# Binding an acidic, helical face of a hemerythrin-like protein

How does a small protein grip a surface where charged groups crowd around hydrophobic ones? Salt bridges must compete with water, while nonpolar side chains must fit together without burying an unpaired charge. That is the problem posed by this largely acidic site on a hemerythrin-like domain-containing protein from Alphaproteobacteria.

The target sequence: MPCIILLLQTQHSRLFEAAQTLTHAAGAGSETWPGDLYAFRHLLIRHDRMERDVFQRLDVSTDDGLSRVFDDVLASQPGLDASAVAAAARRMSRIIEVHADAQETDLFPDLIESYRDSLRHQLGDHYARIPADQIELGEPAGA

The starting design, a 64-residue minibinder: SEEERLASARVLLERLRRRAARIGEDPADRRAIRAAIEFVIRNRAARGQDELAEEFRELLERYR

Computed backbone of the complex, before any changes:
Amino acid sequence: MPCIILLLQTQHSRLFEAAQTLTHAAGAGSETWPGDLYAFRHLLIRHDRMERDVFQRLDVSTDDGLSRVFDDVLASQPGLDASAVAAAARRMSRIIEVHADAQETDLFPDLIESYRDSLRHQLGDHYARIPADQIELGEPAGA
Amino acid sequence: SEEERLASARVLLERLRRRAARIGEDPADRRAIRAAIEFVIRNRAARGQDELAEEFRELLERYR
């Protein structure tokens, strides 16, 4: 199983890809864009929950989280039509890159030096099982 | 090491500055860059690295 650092890095990549998927789908007016929006928002919430819990265990201060940022970006739009969602998702792609760069360049090397490899892998094993074992019932796939 | 951390912090500072210049005046992008700088400031301060934290504060002021 990957260590917790690699798990968080992988989540950052998945979030970026999901934001790009939503940007393209909403930008093209694809019928999938409402489902892509829902999926992207759920990925943000899951990332924020894991990151907050991990950071608390590692005595790292947390920020507001990416799901709140996305809600703020959406609220700044004139509406929630496809065009507004595409613009918001495009902004989130850039926001995710900046968020990931700060953590991966500044914080994660600190955590690697501060915590033993065995602990980081124990955390990675723990949190990898939680996302897989805790598939949210009734999570919409566009139903 | 402290020297490696300082060098890494300077690389991050330069990347954030370049992203800000490339993104222009989009308020959401500017907010994200400011939030990233503030995040690093808090992390460095929480670890007692006040000199590193101050370097990022200087960037925050110049970036506005």

All structures here are computed, as is every verdict on whether a change strengthens binding, weakens it or leaves it alone. Each variant is compared with its parent, the best design up to that point.

At the start, the binder's first helix lies along target residues E97 to D110. Its second helix sets A32, I33 and F39 against nonpolar side chains, and binder D26 and D29 face the target's R91 and R94.

## The basic patch and the acidic helix

What does D29E do on the binder's second helix? The variant ranks better and becomes the parent. D29 already forms a salt bridge with target R94; glutamate keeps it and also packs against that arginine, probably helped by its extra methylene. Elsewhere, binder R42 gains a salt bridge to target D63.

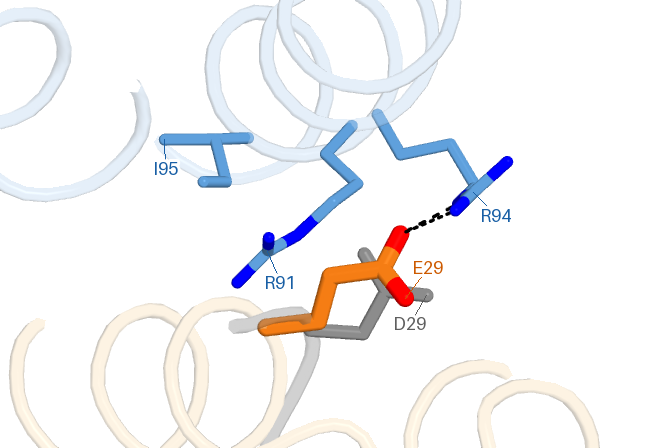
D29E beside target R91, R94 and I95, with the old side chain gray, the new one orange and target residues blue. The close-ups each come from a single predicted structure, whose polar contacts are dashed; the text counts only contacts that most of the models share.

How does R15H fare on the first helix? It ranks far worse. Arginine pairs with target D101 and hydrogen-bonds to T105, whereas histidine only grazes D101. Being shorter and mostly neutral, it probably cannot do either job. The bridge from binder R42 to target D63 also disappears.

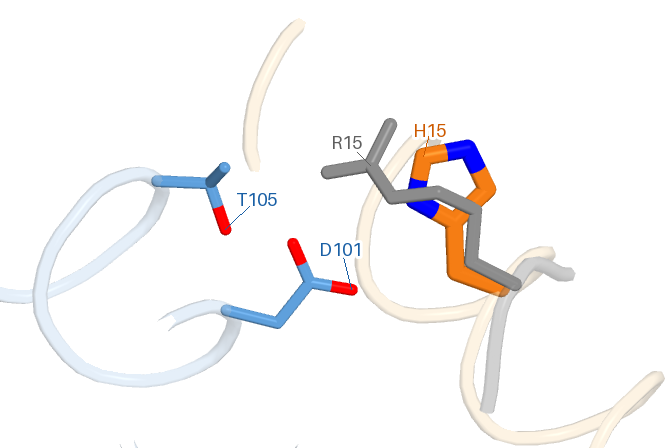
R15H with target D101 and T105.

And R5L, near the binder's N-terminus? This one ranks worse. Leucine packs against target P109, D110 and E113, but gives up arginine's salt bridges to the two acids. Despite new contacts elsewhere, binder R19 and R42 also lose bridges. Nonpolar contact seems a poor trade for charge pairing here.

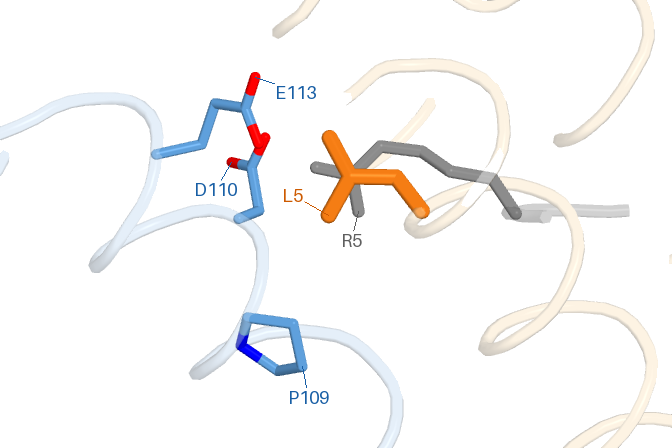
R5L with target P109, D110 and E113.

What happens with E29W? The design ranks far worse. Tryptophan lies against target R94, I95 and V98, but cannot form glutamate's salt bridge with R94, and other bridges rearrange or break. The wider contact apparently does not repay the missing charge.

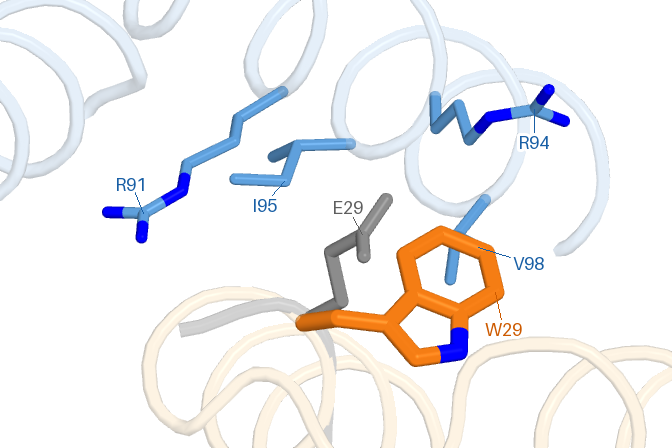
E29W with target R91, R94, I95 and V98.

## The two helices and their connecting loop

How does the binder respond to R5M/L16F/D26W/N43W? The variant ranks far worse, and no reliable bound arrangement emerges. In the parent, R5 pairs with target D110 and E113, L16 brushes V98, loop residue D26 pairs with R91, and N43 hydrogen-bonds to D106. Lost polar partners and added bulk could both matter, but no single substitution can be blamed.

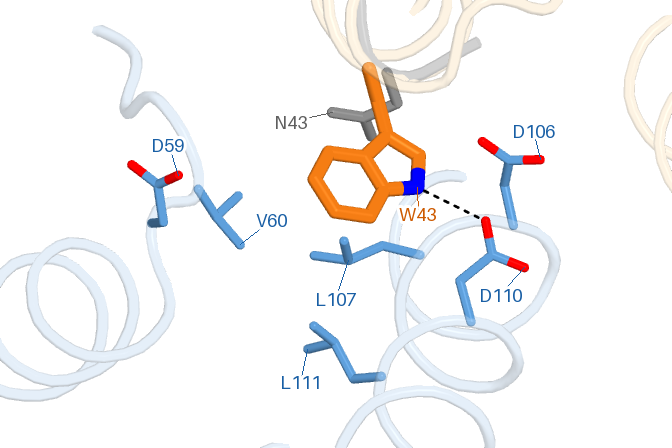
N43W with target D59, V60, D106, L107, D110 and L111.

Binder V40, on the second helix, packs against target D106, so what comes of V40K? It ranks far worse, and the model cannot place the binder with confidence. A neighboring acid might seem to invite lysine, but valine probably occupies a space too tight for a long, charged chain.

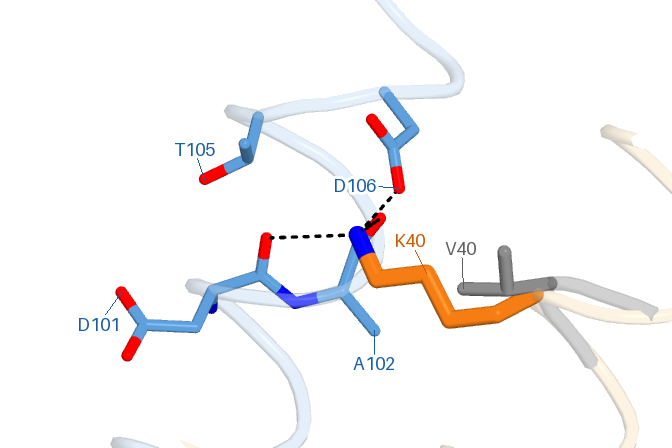
V40K with target D101, A102, T105 and D106.

Does V40R behave differently? No, it too ranks far worse and yields no dependable complex. Arginine offers more hydrogen-bond donors than lysine, yet it likewise replaces valine's compact contact with length and charge.

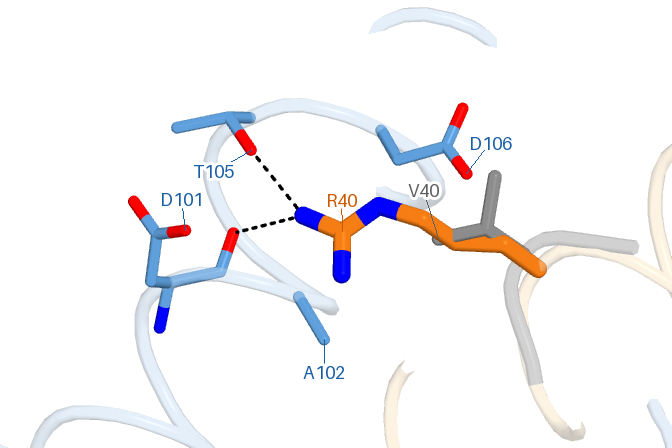
V40R with target D101, A102, T105 and D106.

What about I33L, which only moves a branch point on the second helix? The variant ranks far better and is carried forward. Isoleucine packs against target V98, while leucine hardly reaches it, so the contacts do not explain the gain. Leucine's greater preference for helices is one possible reason.

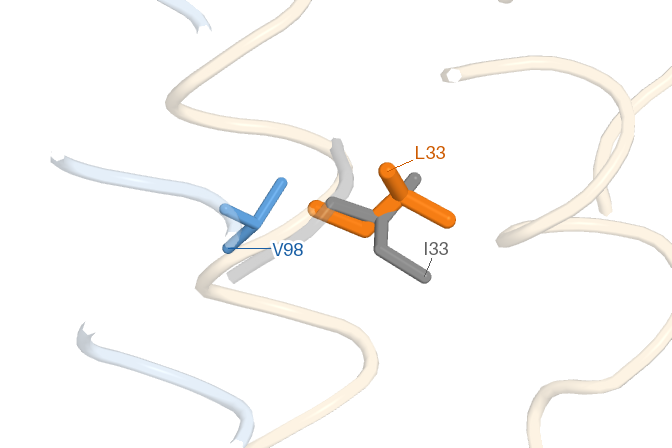
I33L with target V98.

## The rim of the interface

What is the effect of S8R/A28I/I37V/Q49H? Together they rank better, and all four enter the parent. On the first helix, S8 only skims target T105, whereas R8 packs against D106 and P109 and forms salt bridges with D106, D110 and E113. On the second, I28 rests on target D72 and V73, where alanine made only glancing contacts. Position 37 has no lasting target contact either way, and loop residue H49 just reaches D110.

Binder V11 and R15 also gain packing against target T105, while R5 loses its bridge to D110 and R15 its bridge to D101. Both R8 and I28 are plausible contributors, but neither is tested alone.

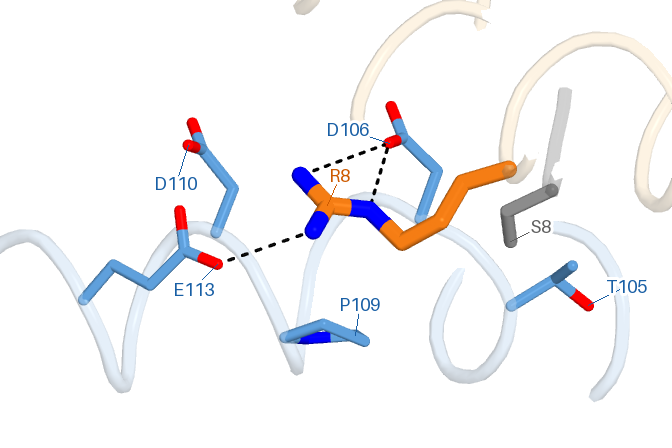
S8R with target T105, D106, P109, D110 and E113.

Does E3A, at the start of the first helix, matter? The ranking is essentially unchanged, and the parent stays. Neither side chain holds a contact with the target, so this charge appears dispensable.

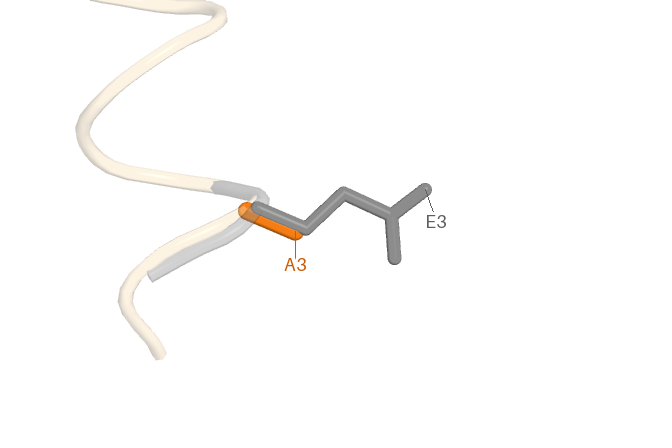
E3A, with no target residue near enough to be drawn.

What of A35G, within the second helix? It ranks about level with the parent and is not kept. Neither residue engages the target steadily, although binder L33 now packs against target V98. Glycine usually destabilizes a helix, but no clear cost shows here.

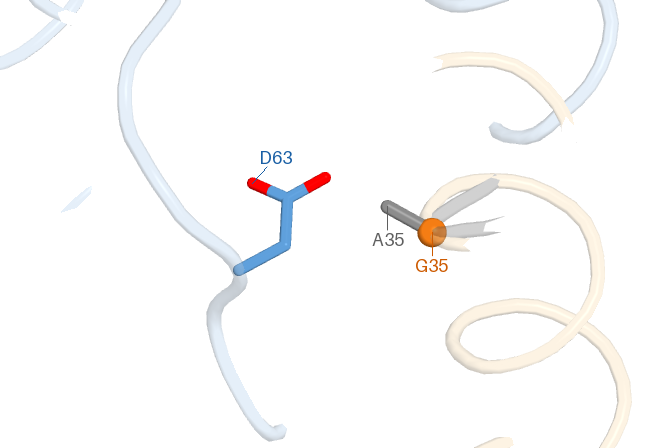
A35G with target D63.

## Around the target's A102 and T105

How does V40T compare, given that threonine has nearly valine's shape? It ranks far worse. In this parent V40 packs against target A102, while threonine only lightly touches A102 and D106; binder E29 also loses its packing on R91. Size alone cannot explain this. Taken with lysine and arginine, the result suggests that position 40 needs to be nonpolar as well as compact.

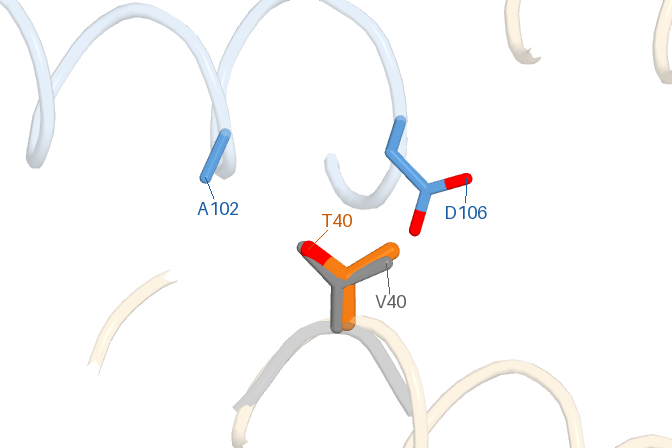
V40T with target A102 and D106.

And V11Q, on the first helix? The variant ranks worse. Valine packs against target T105, and glutamine finds no steady partner. Binder L12 gains packing and R8 a hydrogen bond to the target backbone, but R8 loses its bridges to D106 and E113. The small nonpolar contact may help hold this helix in position.

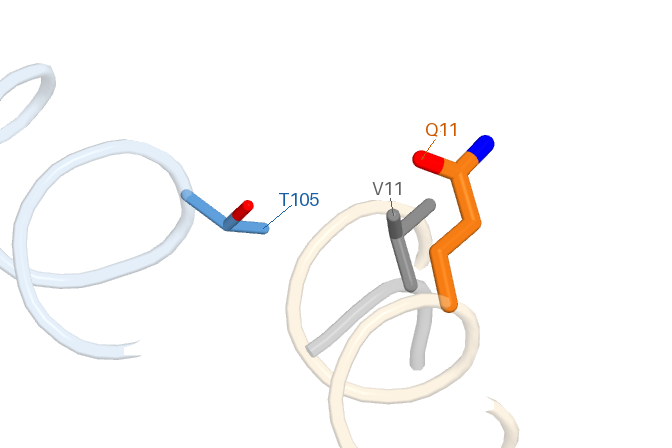
V11Q with target T105.

## The target's loop and the flanking charges

Where does E4R/A36F/R42H/N43F leave the design? It ranks far worse, with no trustworthy binding geometry. In the parent, E4 sits near the like charge of target E113, A36 lies lightly against V98 and A102, R42 hydrogen-bonds to S61 and the backbone of T62, and N43 to the backbone of S61. Any relief of repulsion at position 4 may be outweighed by crowding at 36 or lost bonds to the loop, though these effects cannot be separated.

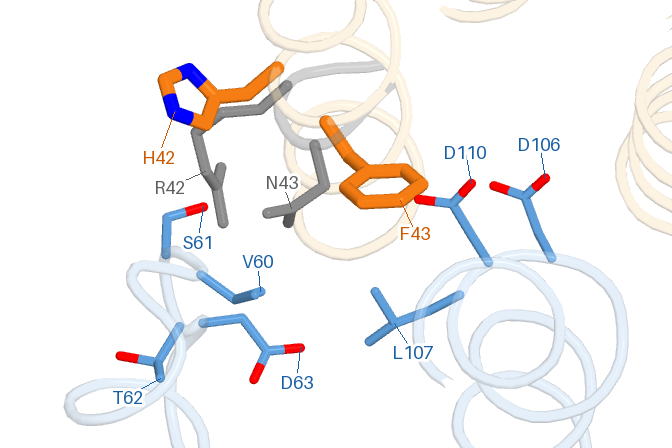
N43F and R42H with target V60, S61, T62, D63, D106, L107 and D110.

What follows from reversing a charge with E29R? The result ranks far worse. Glutamate packs against target R91, R94 and I95 and pairs with R94; arginine retains only packing on R94 and brings positive charge to a positive patch. Binder R8 and V11 lose contacts too. Every residue tried at 29 fits a preference for an acid, ideally the longer one.

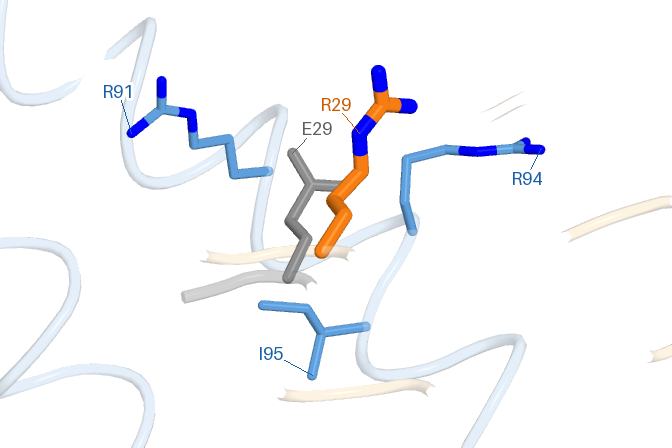
E29R with target R91, R94 and I95.

How does R8K/R19A/F39N/R44K turn out? It ranks far worse than the parent. K8 merely brushes target T105, giving up arginine's bridges to D106, D110 and E113, and A19 loses those to E97 and D101. N39 forfeits phenylalanine's packing against target F55, V60, Q103 and L107, while K44 preserves the bridge to D106. Both charge pairing and hydrophobic contact suffer, so the blame cannot be assigned to one substitution.

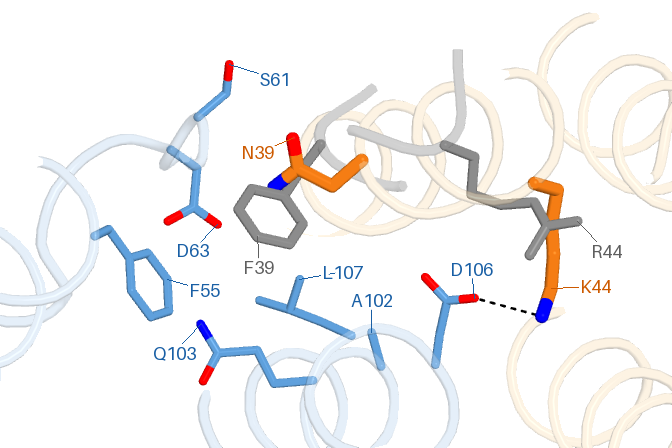
F39N and R44K with target F55, S61, D63, A102, Q103, D106 and L107.

## What this target asks of a binder

The best design carries S8R/A28I/D29E/I33L/I37V/Q49H. It ranks far better than the start, and its interface is predicted with confidence.

Its sequence: SEEERLARARVLLERLRRRAARIGEDPIERRALRAAVEFVIRNRAARGHDELAEEFRELLERYR

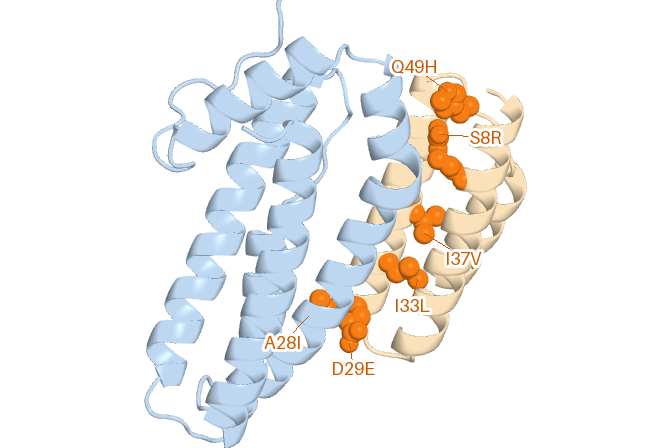
The final complex, with the target pale blue, the binder pale orange and side chains that differ from the start shown as orange spheres.

The predictions favor charges matched to their local partners: glutamate at binder position 29 against target R94, and arginine at 15 beside D101 and T105. Arginine is also preferred to leucine at 5, although that comparison predates R8. In the final model, binder arginines 8, 19, 22, 31, 44 and 47 pair with target acids, D26 pairs with R91, and R42 and N43 hydrogen-bond to the target's loop, but none of these is tested individually.

Among the nonpolar positions, the predictions favor valine at 40 against target A102, valine at 11 against T105, and leucine at 33, for reasons the contacts leave open. Binder F39 covers the patch around target F55 and L107, though its importance is inferred mainly from the structure. Positions 3 and 35 tolerate the smaller residues tried.

For predicted binding, the things to avoid are polar or long charged side chains at 40, loss of the acid at 29, a short replacement for R15, and trading salt bridges for hydrophobic bulk.